Engineer: The site on this carbohydrate binding domain-containing protein from Verrucomicrobiota mixes aromatic and other nonpolar side chains with charged ones, across strands and loops. How does a helical minibinder cover the greasy parts while satisfying the polar groups between them?

The target sequence is: MRTLRLALLAGMLSLGAGRLAAQTPIEGEDFENVKAQLVDWSATWQPAGEPAVYRPAAKWDSPFTIVADSADAHSGNQALKWEFSGEIQGMVLLNFPPLQVNATELELRFFVKTRGIDKAGRLAVDEADSSGKRLKSNWAAVLVQPSDSWTEVVWRGKVGGDTSRLRVFLAYDGMPAGATVWIDDITVKPVPGN

The starting binder, 81 residues long, is: EDIYEGFSEEERKEAAYNTPAAPMFMDELLKEAMVEKGASPAQKKRYKELKAKWDNIDEDDLKALQKLLVQMSQLKMDIEA

Modelled complex:
């Protein structure tokens, strides 16, 4: 049920317009109760040799879209679909909404399916505090292999005591036109003790 | 020069929030390119200079971050040419 987050846009100062929607942490995401436009999601891309461009999913034209897709889901009826109508010759990163965490050892899991991609994606996981301030950058050594079947991506890691959010980025070096990435069933859970 | 012209203050903060992941990714890509394609002594020296800039950068300085990213991307293109 994502309607509460959209209603929070009207409460501005404590909640901030688009930033609070993008900065409001989530505890997981199965995409079953989201609008077709995924307002909490965004991308950053850098054409080769040019400055990086930040694009909120709801705001700017881009050579890709980030939408809910009811035709392809790992579980339930919907997944996120990141679809490229045009080529990107530099790097591109999908920015997850911040994930709420409250433990020092964590396991992030999600499912991915791809089409028209023959290279691996790369996962980055940053630690942030409750205000969203970045505390530590962790480049995760997790690759997201191309697959026309749903596959599970798993990141396990220890985080500092001040960490209450994870910022997650799925990155590609280049993307062909016609490529698609689907994501579903995002969870983050404490790893039991130790 | 300001590629964020037309962004609200809130949007600029969101860009700053998300932008530091890009140099982390580019650094990894540069290291891989140097291994796969080889790098001249001048290119290796340039990488070390850019890495030092990244290691000392103020991550809230969007202009400096964008300049660094352009420089890293140009080096990668040079190595891959």

Analyst: All structures and outcomes here are computed rather than measured, so read every effect on binding as a prediction. The binder's helix 1 lies across target M91, W139 and F169, with salt bridges to K59 and R122, while helix 3 meets target P51. Each design is compared with the baseline, the best design up to that point.

Engineer: What does M26I do, in the binder's helix 1?

Analyst: It is expected to reduce affinity, so M26 stays. Both methionine and isoleucine rest against target M91, and the contacts alone don't explain the loss. Possibly the flexible, unbranched methionine fits that surface more easily.

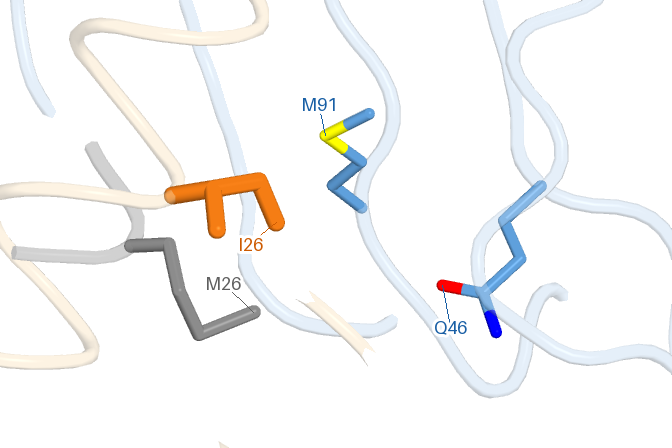
M26I is shown near target Q46 and M91, with the old side chain gray, the new one orange and target residues blue. Only one of the repeated predictions is pictured each time, with dashes for its possible hydrogen bonds; the text goes by what most predictions agree on, which may be fewer bonds.

Engineer: And A15L, earlier in the same helix?

Analyst: Predicted affinity falls, and the baseline keeps alanine. A15 has no consistent partner on the target, whereas leucine reaches target P56. That added nonpolar contact doesn't pay off, perhaps because the larger side chain is awkward to accommodate.

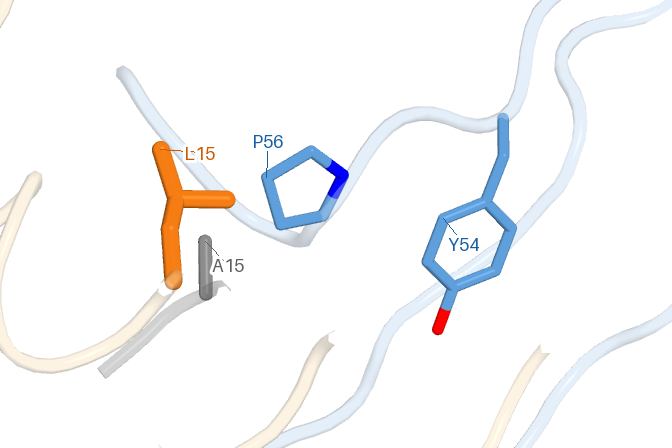
A15L is shown beside target Y54 and P56.

Engineer: How does S73P fare in helix 3?

Analyst: It is expected to reduce affinity sharply and is dropped. Serine only grazes target Q46, yet with proline the binder has no reliable modelled placement. Proline lacks the backbone NH that a helix uses for hydrogen bonding, so a distorted helix 3 is a plausible cause.

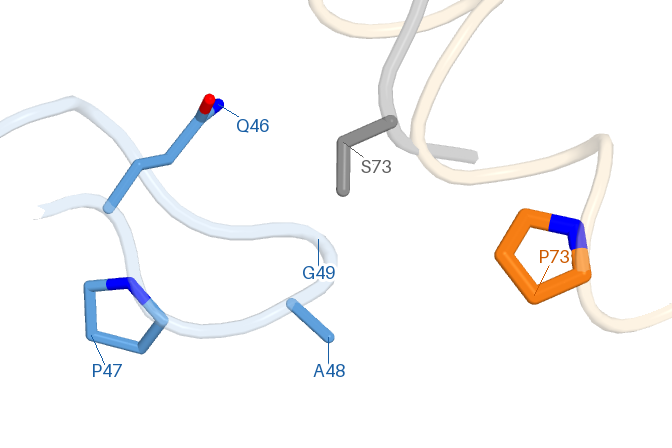
S73P is overlaid on the earlier design's pose, near target Q46, P47, A48 and G49.

Engineer: What about Q66N, also in helix 3?

Analyst: This edit is expected to enhance affinity, and it joins the baseline. Glutamine makes no lasting target contact. Asparagine, one methylene shorter, settles against target P51 and A52 and hydrogen bonds to the A52 backbone. The shorter reach seems to position the amide well for this loop, outweighing the loss of packing between binder E59 and target R134.

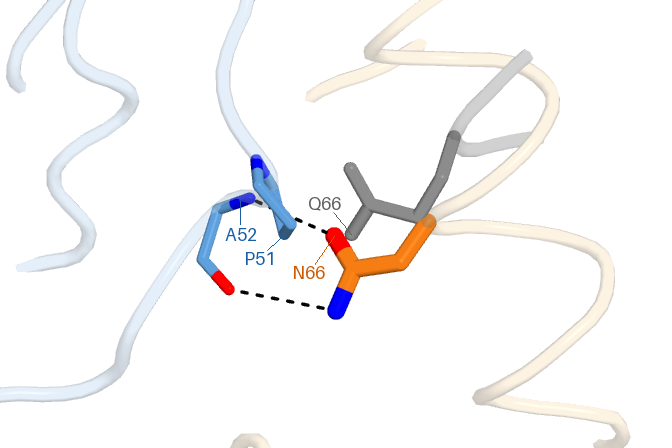
Q66N is shown with target P51 and A52.

Engineer: What happens with E32D in helix 1?

Analyst: Predicted affinity rises, so the baseline now carries D32 along with N66. Either acid forms a salt bridge with target R122, leaving no new contact to explain the gain. Aspartate has fewer rotatable bonds and may give up less freedom in making the same pair.

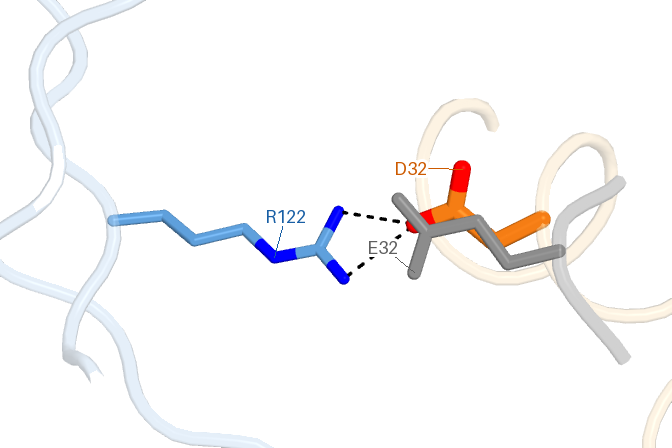
E32D is shown with target R122.

Engineer: Does E14H, in that helix too, change anything?

Analyst: Affinity is expected to stay about the same, and E14 is retained. Glutamate lies against target Q23 and Y54 and hydrogen bonds to Y54. Histidine touches both but lacks the hydrogen bond, which suggests that this exchange costs little while the packing remains.

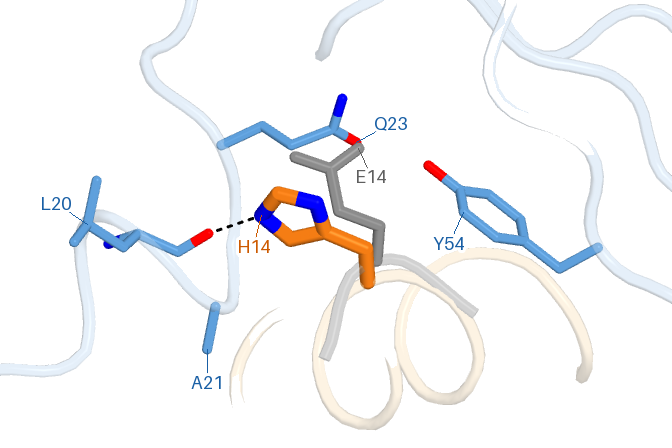
E14H is shown among target L20, A21, Q23 and Y54.

Engineer: Back in helix 3, how does V70N compare?

Analyst: It is expected to reduce affinity, so valine remains. V70 contacts target E50 and P51, while asparagine keeps only P51. Binder A22 and L69 pick up packing, but hydrogen bonds from binder L69 to target Q46 and from S73 to the G49 backbone disappear, as does M77's contact with target A48. A compact nonpolar group probably seats the helix better along this loop.

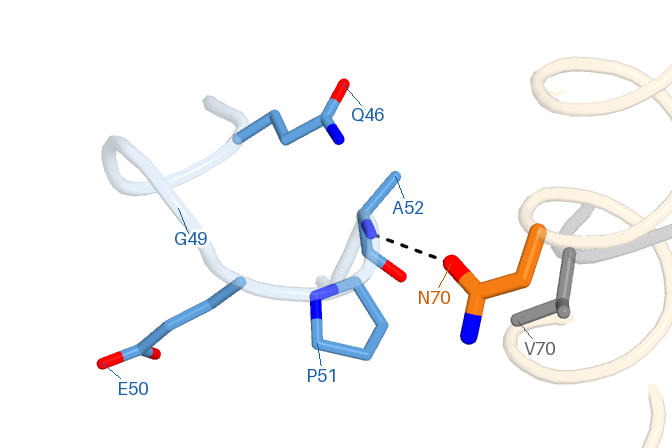
V70N is shown by target Q46, G49, E50, P51 and A52.

Engineer: What if E10R reverses a charge in helix 1?

Analyst: There is essentially no predicted change in affinity, and the baseline stands. Glutamate has no regular partner here. Arginine reaches target L20, while binder F7 loses contact with target W60. The position seems to tolerate either charge.

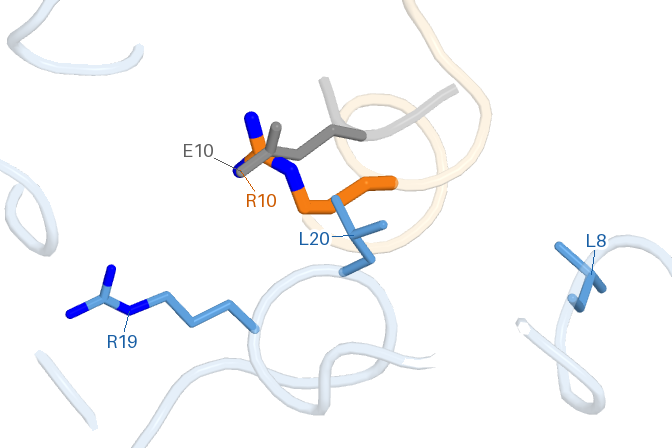
E10R is shown near target L8, R19 and L20.

Engineer: And F7E, in the loop before helix 1?

Analyst: Expect a large reduction in affinity, so F7 is kept. Phenylalanine nestles against target Y54 and W60, whereas glutamate merely brushes target R2. The binder shifts, picking up contacts elsewhere, but binder E14 leaves Y54 and Y4 loses its hydrogen bond to the target A52 backbone. A carboxylate is probably a poor substitute for a ring against this aromatic patch.

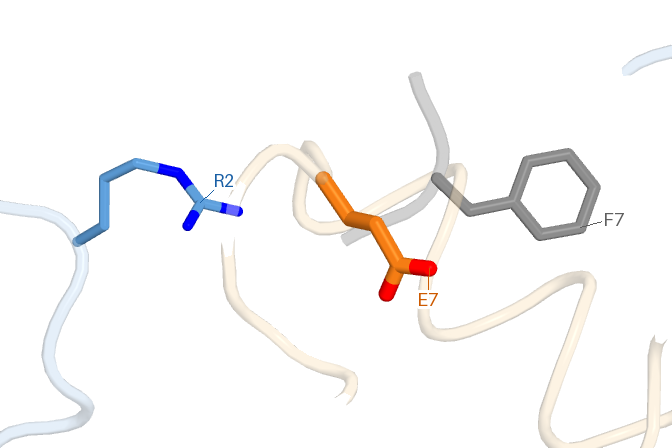
F7E is shown with target R2, the old binder overlaid on the new pose.

Engineer: Returning to binder position 66, what does N66M do?

Analyst: The edit is expected to reduce affinity, and N66 stays. Methionine touches target V53 in place of P51 and A52, and its side chain cannot replace the amide's hydrogen bond. The binder moves, losing contacts from Y4, E14 and Y17. Since glutamine also does less well, both short length and hydrogen bonding appear to matter.

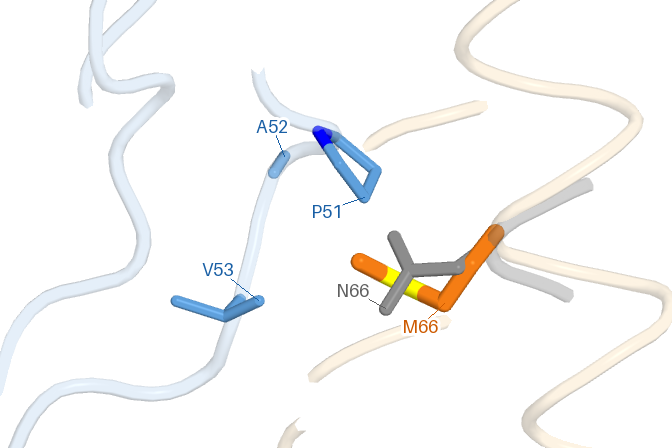
N66M is shown alongside target P51, A52 and V53.

Engineer: How about A15H in helix 1?

Analyst: Predicted affinity goes down, leaving A15 in place. In the present baseline, alanine touches target Y54. Histidine does too, but the hydrogen bond from binder Y4 to target A52 is lost, along with F25's contact with target D173. Leucine and histidine differ chemically yet both fall short, which points to size.

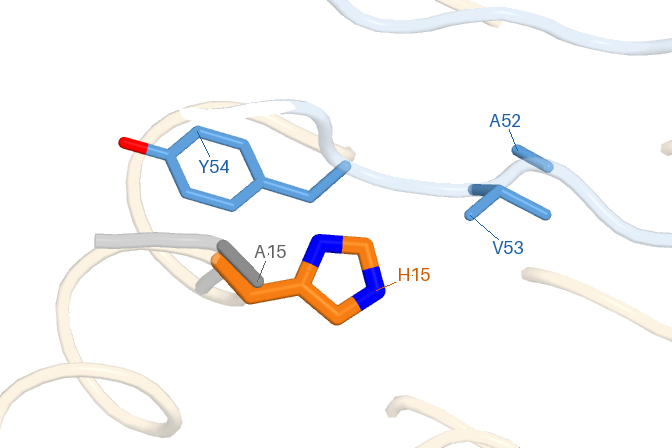
A15H is shown next to target A52, V53 and Y54.

Engineer: What comes of F25V, further along that helix?

Analyst: Affinity is expected to be roughly unchanged, so the baseline keeps phenylalanine. Its ring contacts target M91, L93, R122, W139, A171, Y172 and D173. Valine retains M91, L93, W139 and A171, though binder Y4 again loses its bond to A52. Covering the nonpolar heart of this patch may be enough.

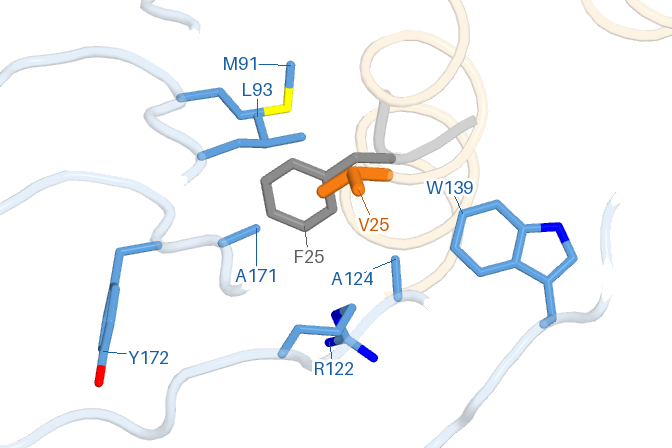
F25V is shown amid target M91, L93, R122, A124, W139, A171 and Y172.

Engineer: And F25D at the same position?

Analyst: That is expected to reduce affinity severely, and it is discarded. No dependable bound arrangement emerges, so there are no new contacts to interpret. Aspartate would put a charge among nonpolar groups and near target D173. Given that valine is tolerated, the trouble is probably charge more than the missing ring.

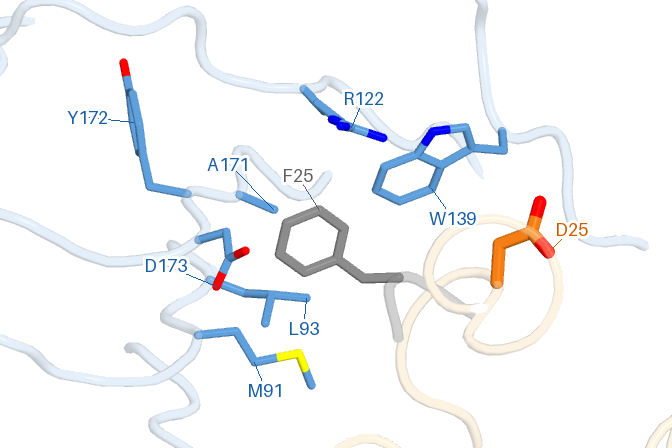
F25D is overlaid on the earlier design's pose, among target M91, L93, R122, W139, A171, Y172 and D173.

Engineer: What is the effect of L69F in helix 3?

Analyst: A reduction in affinity is expected, and leucine is retained. L69 sits against target Q46 and makes a backbone hydrogen bond to it. Phenylalanine spreads over Q46, A52, Y54 and M91 but lacks that bond, and binder N66 and Y4 lose their hydrogen bonds to A52. The ring seems to gain coverage by displacing useful polar interactions.

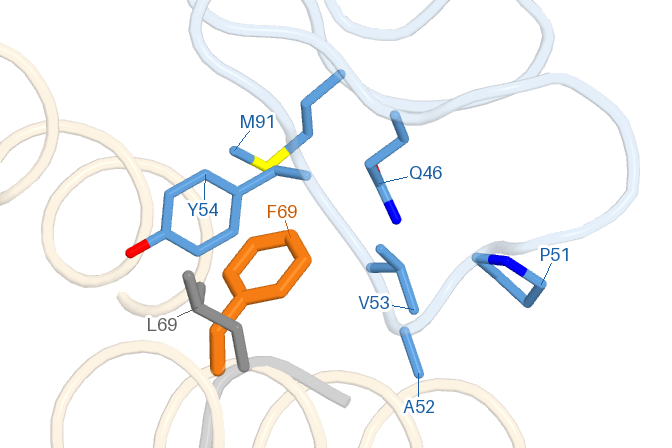
L69F is shown with target Q46, P51, A52, V53, Y54 and M91.

Engineer: And K76M, further down helix 3?

Analyst: Predicted affinity drops steeply, so K76 stays. Lysine forms a salt bridge with target D173, while neutral methionine finds no stable partner. The binder shifts, and its N66 loses both the P51 contact and the A52 hydrogen bond. The charge pair may help hold helix 3 in register.

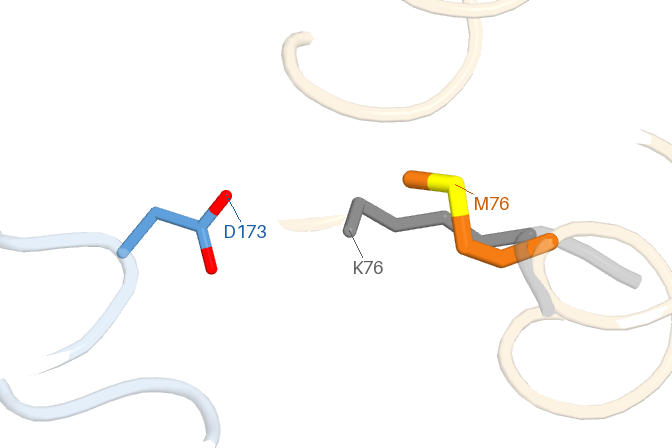
K76M is shown with target D173.

Engineer: Near the binder's N-terminus, what does Y4Q do?

Analyst: It is expected to reduce affinity and isn't carried forward. Tyrosine leans on target Y54 and hydrogen bonds to the A52 backbone, whereas glutamine holds no consistent contact. Packing against A52 also passes from binder N66 to L69. Because F25V loses the same hydrogen bond at no evident cost, the ring may be the more valuable feature.

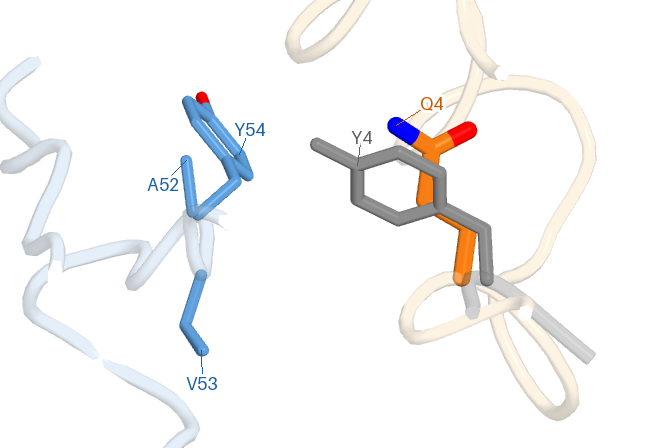
Y4Q is shown near target A52, V53 and Y54.

Engineer: What about its loop neighbor, with I3V?

Analyst: No appreciable change in affinity is expected, and I3 remains. Isoleucine touches target V53, and valine touches both V53 and P51. Either branched nonpolar side chain appears adequate.

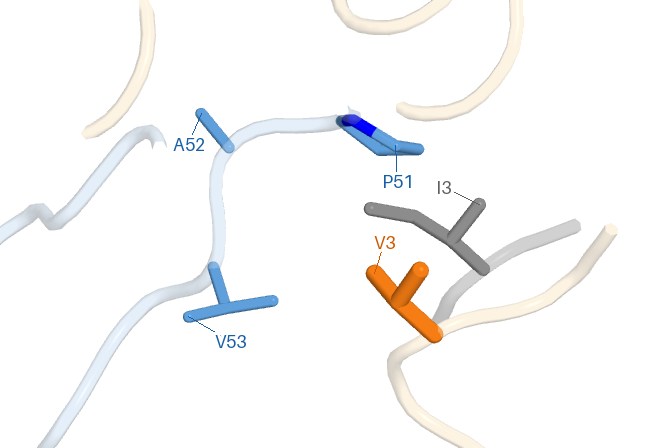
I3V is shown beside target P51, A52 and V53.

Engineer: How does P20Y turn out in helix 1?

Analyst: It is expected to enhance affinity and enters the baseline. Proline scarcely reaches target R134, while tyrosine lies against it, and aromatic rings generally pair well with arginine. Binder Y17 gains packing and a backbone hydrogen bond with R134. Binder E14 trades target Y54 for a salt bridge with R167, and Y4 loses its bond to A52. Removing proline may also regularize the helix, so the ring's own contribution is uncertain.

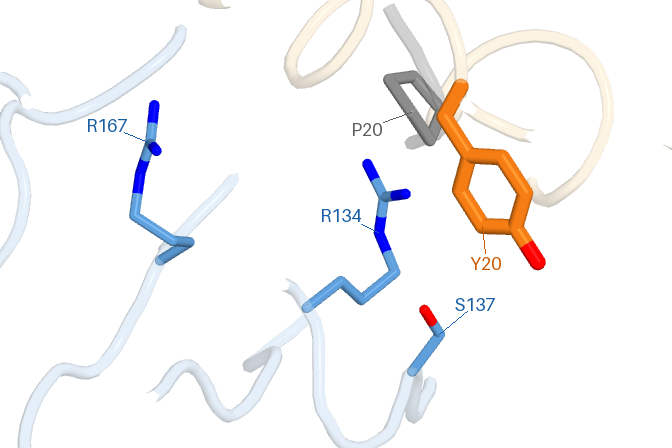
P20Y is shown with target R134, S137 and R167.

Engineer: Which design is best overall?

Analyst: The one combining Q66N, E32D and P20Y. It is expected to enhance affinity greatly over the start, and its interface is modelled with confidence.

Its sequence is: EDIYEGFSEEERKEAAYNTYAAPMFMDELLKDAMVEKGASPAQKKRYKELKAKWDNIDEDDLKALNKLLVQMSQLKMDIEA

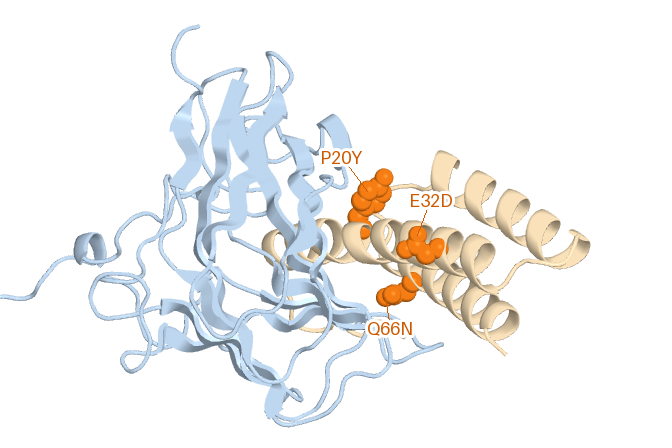
The final complex is shown with the target pale blue, the binder pale orange and the side chains that differ from the start as orange spheres.

Engineer: So what does this target want from a binder?

Analyst: The predictions favor a nonpolar side chain, phenylalanine or valine, at binder position 25, against target M91, W139 and A171, with methionine beside it at 26. They favor aromatics at binder 4 and 7 for the target's Y54 and W60 patch, and tyrosine at 20 against target R134. Along target residues 46 to 52, they prefer the binder's short amide at 66, leucine at 69 and valine at 70. Aspartate at binder 32 suits target R122. Lysine at 76 is also favored, although its salt bridge to target D173 is not among the final model's contacts.

Binder positions 3, 10 and 14 tolerate the alternatives tried. The predictions argue against acids at 7 or 25, proline at 73, and added bulk at 15 or 69, where touching more of the target does not translate into better predicted binding.